# Refining an antibody Fv against a winged helix-turn-helix regulator

The target is a winged helix-turn-helix transcriptional regulator from Prevotellaceae: MEGTTKHKECPIHYYPTRKGGQKTKETILRLIASNPSISSIEMAKTIGINRSAISKHLKKLKEEGIIERQGPAKGGIWKIR

The starting Fv, with heavy and light chains each numbered sequentially: VH: QVQLVQSGAEVKKPGSSVKVSCKASGGTFSNYEVGWVRQAPGQGLEWVGSVIPISGKANYARKFQGRVTITADKSSNIAYMELTSLRFEDTAVYYCARDESELFLPIPLFSLHDLDVWGQGTTVTVSS VL: QSALTQPPSASGSPGQSVTISCTGTYNPETLRLDYSWYQQHAGKVPKLMIFESSERPSGVPDRFSGSKSGNTASLTVSGLQAEDEADYYCSSYAVLVGELVFGGGTKLTVL

Modelled complex:
């Protein structure tokens, strides 16, 4: 007899993997490329992690020179360099 | 300890098609991106494409667009790669391979950076 | 023809260190964040040796190390052993276009 393990389509939340930081950073870049005006709240919703984790990745990407913020803190856009 | 077991060697004529299978054993792969990599005799590794079995979405290298179809049957844990209009230069060993990390994000986010788990390879020979 | 260029061969004597380079062209539209390295012995399937440019999977000896600088990744094999004789491939994923690319490979010979 099969168990009750029929898993419904997963919600947006998957459990973390050992390479999760790389995949999160990559997804942020894809979201920025498709919508440069995307907010950290929207990124957090789409990726399924909290907003503080998004902010940490964004800060790191900025420090690495991969992205920059153009315009005001509210209403600005992200640019991939 | 997931293992990827591929179908046996194929000998094909130019202009025909081949379909190679890749079955996961010792686990499921519906939550993983499965890639296909080929290697012609004496040559290097070349990515062909990949599929995300849970969504059914596939991604192909530009070189193979129009000639390759990559699919998966998540209920049987089998992925397939079909290459059509075969040419002599398609003679190669075809590997399926997989990231050991589960999909972190929802569909259809292709992200196959690393191939931790490899099938044994399927030799496809195109000769007249 | 590959976007990642490797020397076709490299060699060293037992106990020496050998570094294999992997150079991509800069292209902001394809953006590459990290590099991986694979070892392939003759007649065998490839084995992942380095991921995320410098990380080793479990079971890979620490004499294999990876690094990157700009658009060049490097694999260094220190304390060279006969069993290290193999082909080595770098790879990188072009994040925005979704393409995995391998270098042309380097045949490492242990003298």

Every structure and binding outcome here comes from prediction, and none from measurement.

## Heavy CDR-H3 and light CDR-L3

In round 1, the heavy S101N and light G98E changes are predicted to be neutral for binding. Heavy N101 rests against target K19 as the serine does. Light E98 adds a salt bridge to target R30, but losses may offset it: the light V95 backbone hydrogen bond to that arginine and the heavy D116 salt bridge to target K19. The starting design remains the parent, which only an improvement replaces.

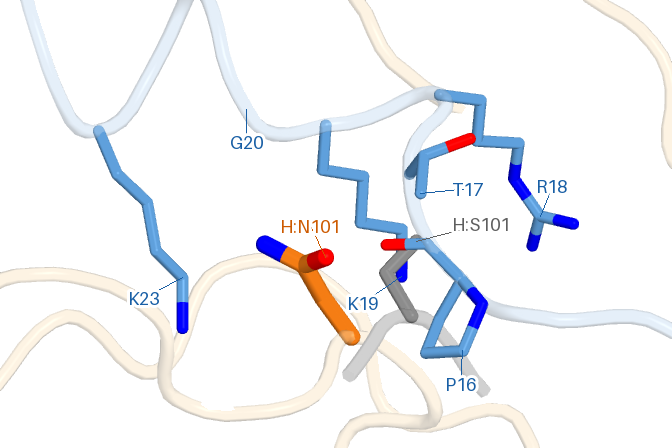
Heavy S101N near target R18, K19 and K23, with the old side chain gray, the new one orange and target residues blue. Only one of the repeated predictions is pictured each time, with dashes for its possible hydrogen bonds; only those that persist from model to model count as bonds in the text.

If heavy S101N and H113N are made, in round 2, the binder is expected to bind worse. In the parent, heavy H113 lies against target Q22 and E26, hydrogen-bonding to the latter. The variant cannot be placed reliably, so its contacts offer no explanation.

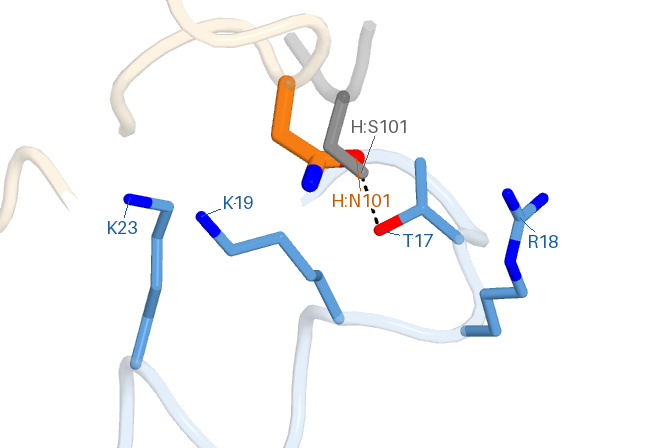
Heavy S101N beside target T17, R18, K19 and K23.

In round 3, heavy S101N, L103A and L109I have a neutral predicted influence on binding. Heavy A103 only grazes target K23, and heavy I109 grazes target T27 and R30. Heavy P106 gains contact with target I47 and heavy H113 hydrogen-bonds to target Q22, but heavy D116 loses its bridge to target K19.

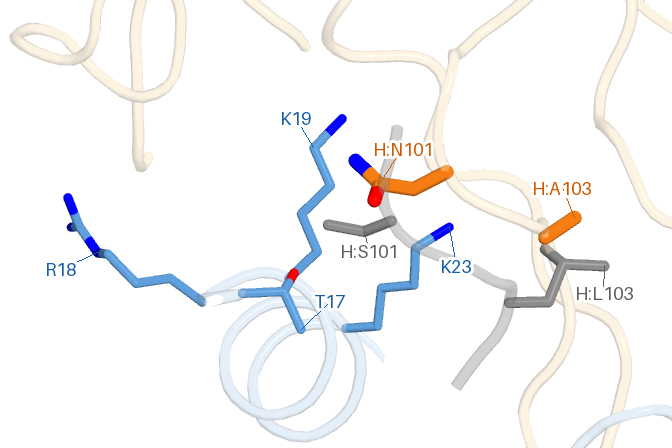
Heavy S101N and L103A with target R18, K19 and K23.

The round 4 form, with heavy F110I and light V95G, is predicted to grip the target far less tightly. Both parent residues hydrogen-bond to target R30 through their backbones, and the valine also meets target E26. No dependable pose emerges, but the new residues, including a flexible glycine, may hold those backbones in place less well.

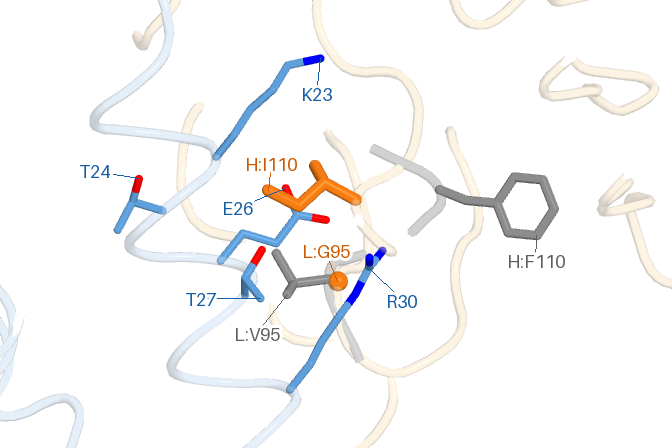
Heavy F110I and light V95G, laid onto the parent's pose, near target E26, T27 and R30.

## Light CDR-L1 and its neighbors

Round 5 combines heavy S101I with light Y26I and L31Y, changes that hurt predicted binding badly. In the parent, light L31 nestles against target L29 and I66, while light Y26 skims target R81. A tyrosine may be too bulky for that hydrophobic patch, though three mutations and an uncertain pose leave the cause open.

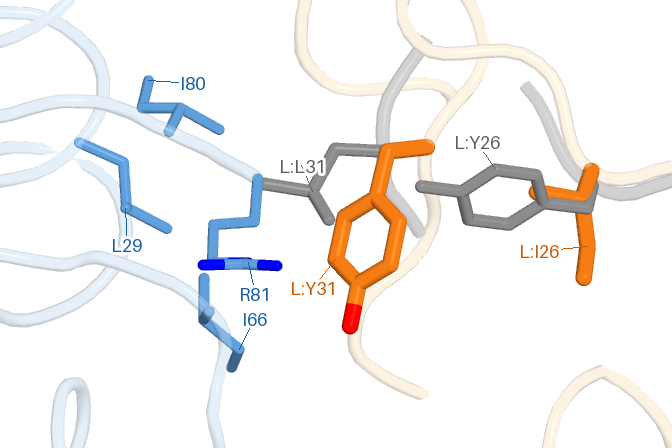
Light L31Y and Y26I, laid onto the parent's pose, with target L29, I66, I80 and R81.

If light D34Q and E52A are made, in round 6, the binder is expected to bind far worse. Both parent residues engage target Q22, the aspartate through a hydrogen bond. Lengthening one side chain and trimming the other may spoil that fit, and it removes negative charge facing a basic target. There is no reliable pose to confirm either idea.

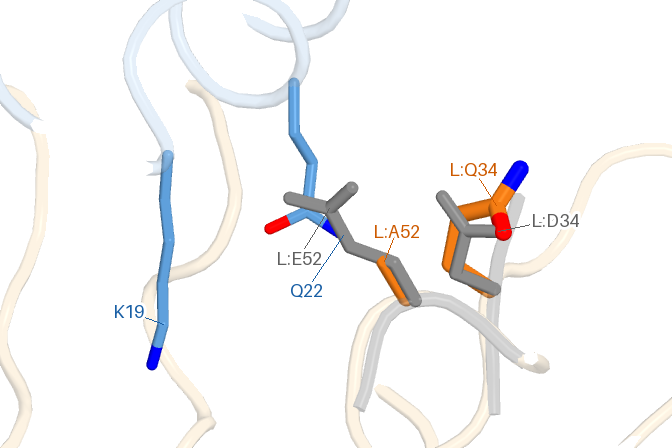
Light E52A and D34Q, laid onto the parent's pose, near target K19 and Q22.

In round 7, heavy S101E with light L31V and V95S has a neutral influence on modelled binding. Heavy E101 hydrogen-bonds to the backbone of target G21, Q22 and K23, near a helix start, where negative charge is generally welcome. Light S95 hydrogen-bonds to target E26. However, light V31 scarcely reaches the hydrophobic patch, and the backbone bonds to target R30 disappear, so gains and losses appear to cancel.

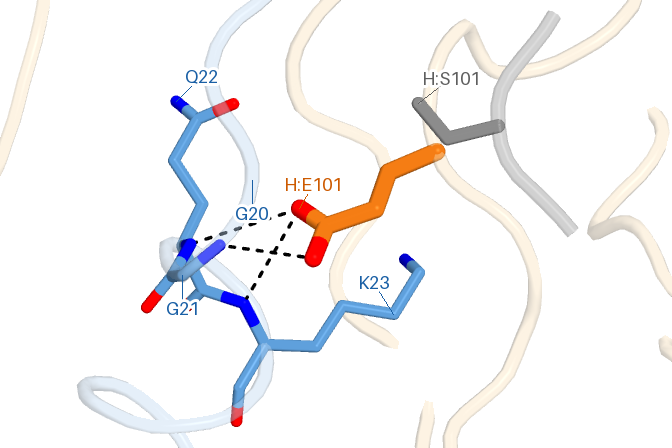
Heavy S101E beside target G20 through K23, with the parent laid onto the new pose.

## Around the target's charged helix

The round 8 form, with heavy E102F and D116Y, is predicted to grip about as tightly as the parent. Heavy F102 finds no lasting contact, and heavy Y116 gives up salt bridges to target R18 and K19. The pose shifts and light E52 pairs with target R18, which may compensate.

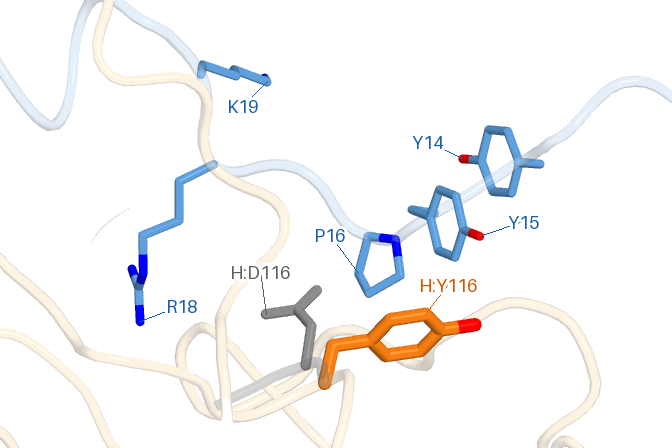
Heavy D116Y near target Y15, R18 and K19.

In round 9, the heavy S111Y and light L96M changes hurt predicted binding. The parent's serine hydrogen-bonds to target E26, and its leucine leans on target R30 and I80. A large ring probably cannot reproduce the serine's close bond, but the variant's placement is uncertain and the methionine may also matter.

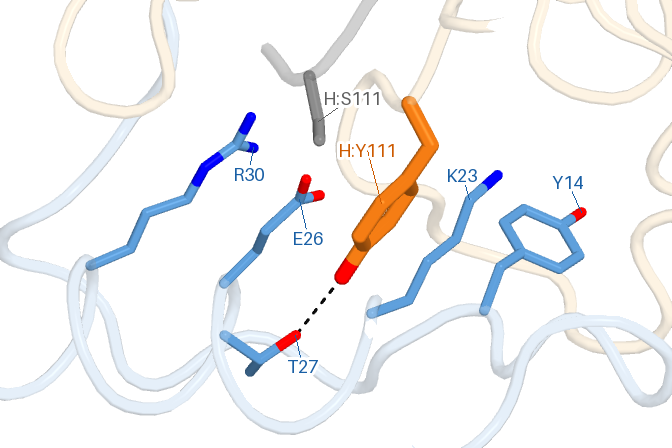
Heavy S111Y among target K23, E26, T27 and R30.

If round 10's heavy D99N, heavy D116T and light L33D are made, the binder is expected to bind far worse. The heavy mutations remove charges that pair with target R18, K19 and K23, while the light one puts a carboxylate where leucine meets target L29. Either could be costly, and no trustworthy pose distinguishes them.

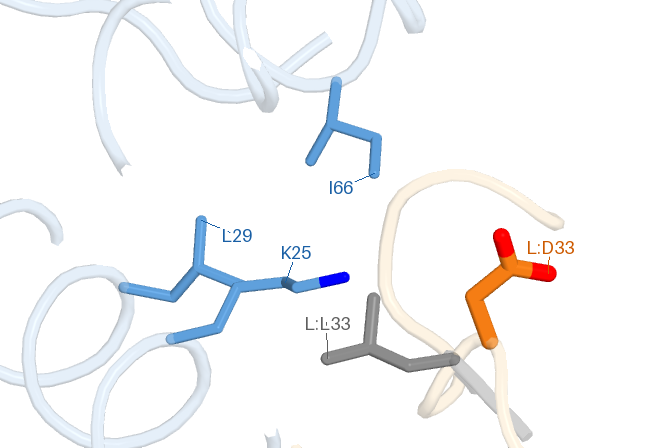
Light L33D, laid onto the parent's pose, with target K25, L29 and I66.

## The loops around target R30

In round 11, heavy L103A and L109I with light Y93L favor predicted binding. The pose shifts, and heavy I109 settles against target T27 and R30, where leucine only brushes the arginine. Light L93 lacks the tyrosine's hydrogen bond to target R30, and light L31 and L33 slip off target L29, so the contacts explain the gain only partly. Both heavy mutations also appear in neutral round 3, which hints at a role for light Y93L without isolating it. This variant becomes the parent.

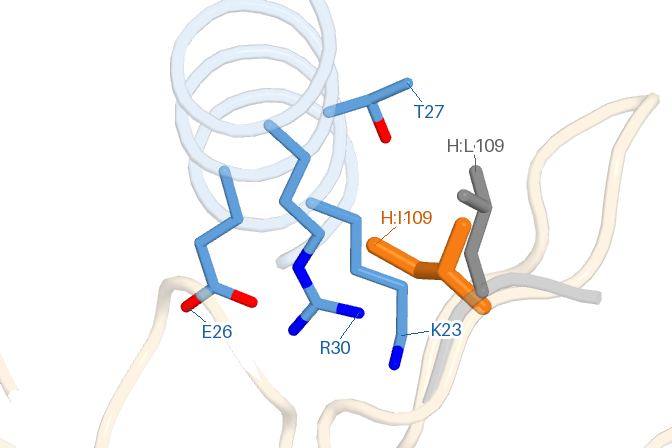
Heavy L109I near target T27 and R30, with the previous parent laid onto the new pose.

The round 12 form, with light R56K and V95F, is predicted to grip far less tightly. Light position 56 has no stable target contact before or after. Light F95 spreads across target E26, L29 and R30, but the pose moves, heavy S111 loses its bond to target E26, and light L96 leaves target I80. The ring may win its contacts at its neighbors' expense.

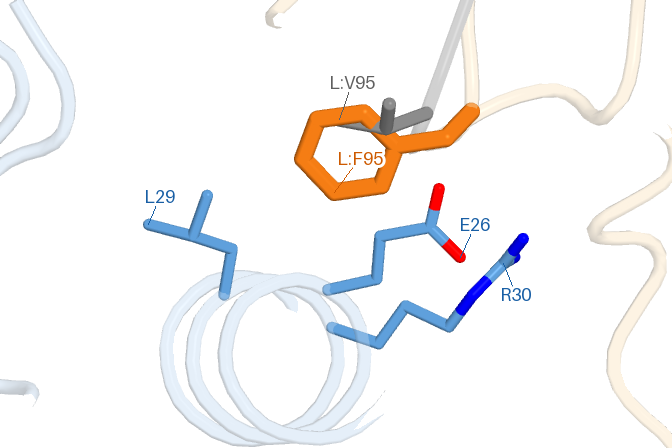
Light V95F with target E26, L29 and R30, the parent laid onto the new pose.

In round 13, the light D34S and G98E changes help predicted binding. Light S34 hydrogen-bonds to target Q22, which the aspartate hardly reaches in this parent, and light E98 forms a salt bridge with target R30. Light L31 and L33 also return to target L29. Unlike in round 1, the bridge forms without costing light V95 its backbone bond, which may contribute to the gain. Both mutations carry forward into the new parent.

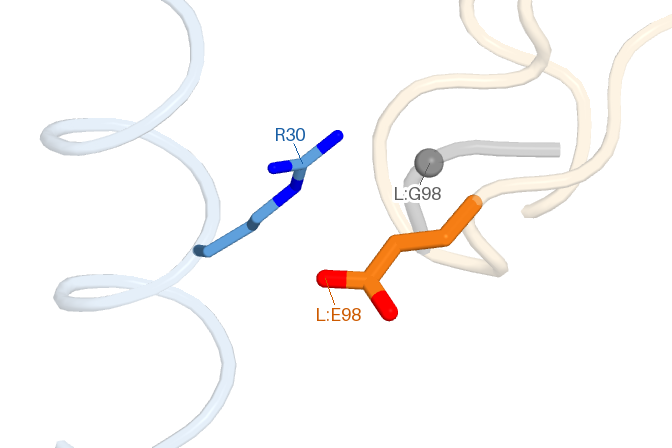
Light G98E and target R30, with the previous parent laid onto the new pose.

If heavy L105Y, heavy F110H and light V95L are made, in round 14, the binder is expected to bind worse. Heavy Y105 rests on target I47, and heavy H110 keeps the backbone bond to target R30, but light L95 loses its own. Light L96 also parts from target L29 and I80, again suggesting that extra bulk at light 95 disturbs nearby packing.

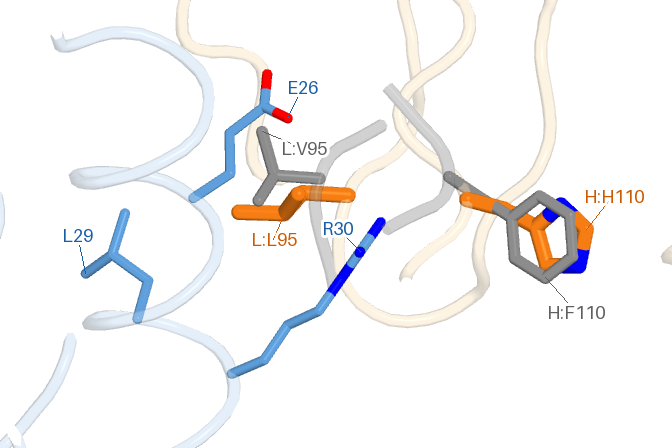
Light V95L and heavy F110H near target E26, L29 and R30.

## Heavy CDR-H3 along target Q22, K23 and E26

In round 15, heavy L105V and S111M strongly disfavor predicted binding. Heavy V105 loses the leucine's glancing contacts. Heavy M111 still lies against target K23 but has no hydroxyl to offer target E26. The pose shifts and light L31 leaves the hydrophobic patch. Together with round 9, this suggests a preference for serine at heavy 111, although neither round tests it alone.

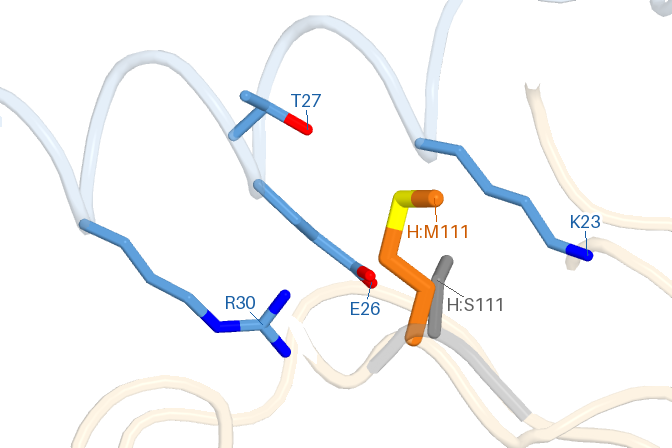
Heavy S111M among target K23, E26, T27 and R30.

The round 16 form, with heavy D99E and I109L, is predicted to grip about as tightly as the parent. The longer heavy E99 bridges to target K23 as well as K19, while heavy L109 trades packing against target K23 for faint contact with target T27 and R30. The added pairing brings no net gain, and the parent stays.

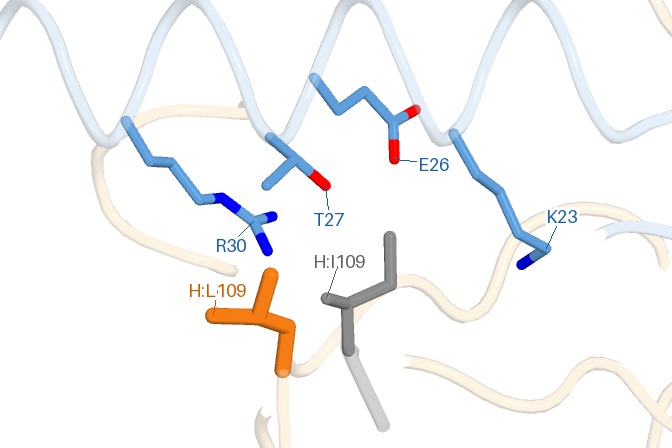
Heavy I109L near target K23, T27 and R30.

In round 17, the heavy I109V and H113N changes help predicted binding. Heavy V109 stays against target K23, and heavy N113 keeps the histidine's hydrogen bonds to target Q22 and E26. The smaller side chains may let their neighbors settle closer: the heavy A103 backbone now bonds to target K23, heavy L105 meets target I47, and light L33 reaches target Q22. Heavy H113N also belongs to the losing pair in round 2, so its value may depend on context. Both mutations are kept.

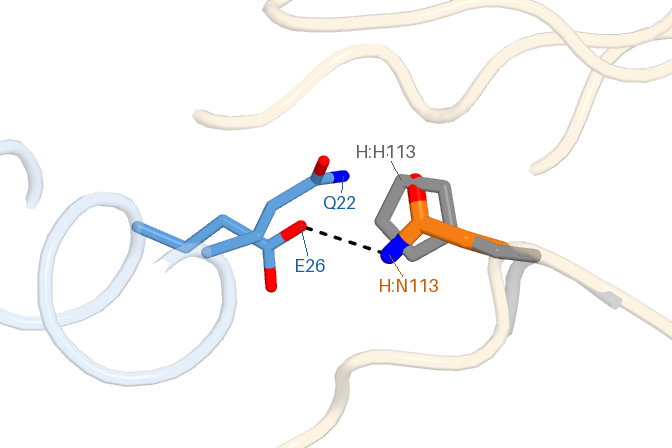
Heavy H113N with target Q22 and E26.

## The whole interface

The round 17 design is the best overall and is predicted to bind far better than the start. It carries heavy L103A, L109V and H113N, with light D34S, Y93L and G98E.

Its sequence: VH: QVQLVQSGAEVKKPGSSVKVSCKASGGTFSNYEVGWVRQAPGQGLEWVGSVIPISGKANYARKFQGRVTITADKSSNIAYMELTSLRFEDTAVYYCARDESEAFLPIPVFSLNDLDVWGQGTTVTVSS VL: QSALTQPPSASGSPGQSVTISCTGTYNPETLRLSYSWYQQHAGKVPKLMIFESSERPSGVPDRFSGSKSGNTASLTVSGLQAEDEADYYCSSLAVLVEELVFGGGTKLTVL

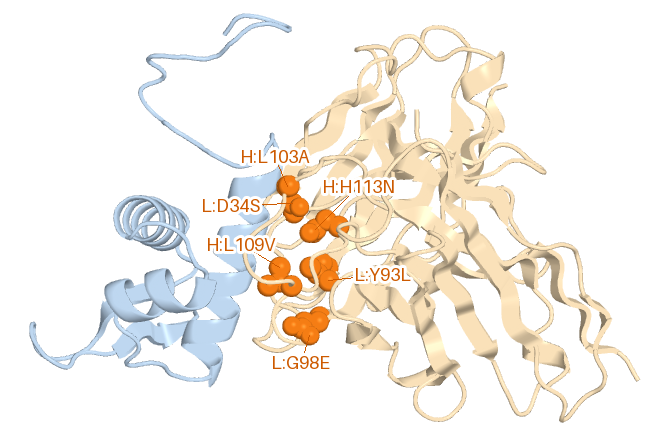
The final complex, with the target pale blue, the binder pale orange and side chains that differ from the start as orange spheres.

The predictions favor a binder that meets this target's basic helix with well-placed acids: heavy D99 and D114 at target K19, and light E98 at target R30. That arginine also takes backbone hydrogen bonds from heavy F110 and light V95. Around target Q22 and E26, compact polar side chains are favored, namely heavy S111, heavy N113 and light S34.

Aliphatic side chains supply much of the rest. Small ones at heavy 103 and 109 fit beside target K19 and K23, while heavy L105, P106 and I107 cover target I47 through I49. Light L31, L33, V95 and L96 cover the patch formed by target L29, I66 and I80.

Since the mutations come in groups, the warnings are inferences. The predictions discourage bulk at heavy 111 or light 31, glycine or anything larger than valine at light 95, replacing heavy F110, and placing charge against target L29. Above all, they favor new contacts that leave the surrounding bonds and packing in place.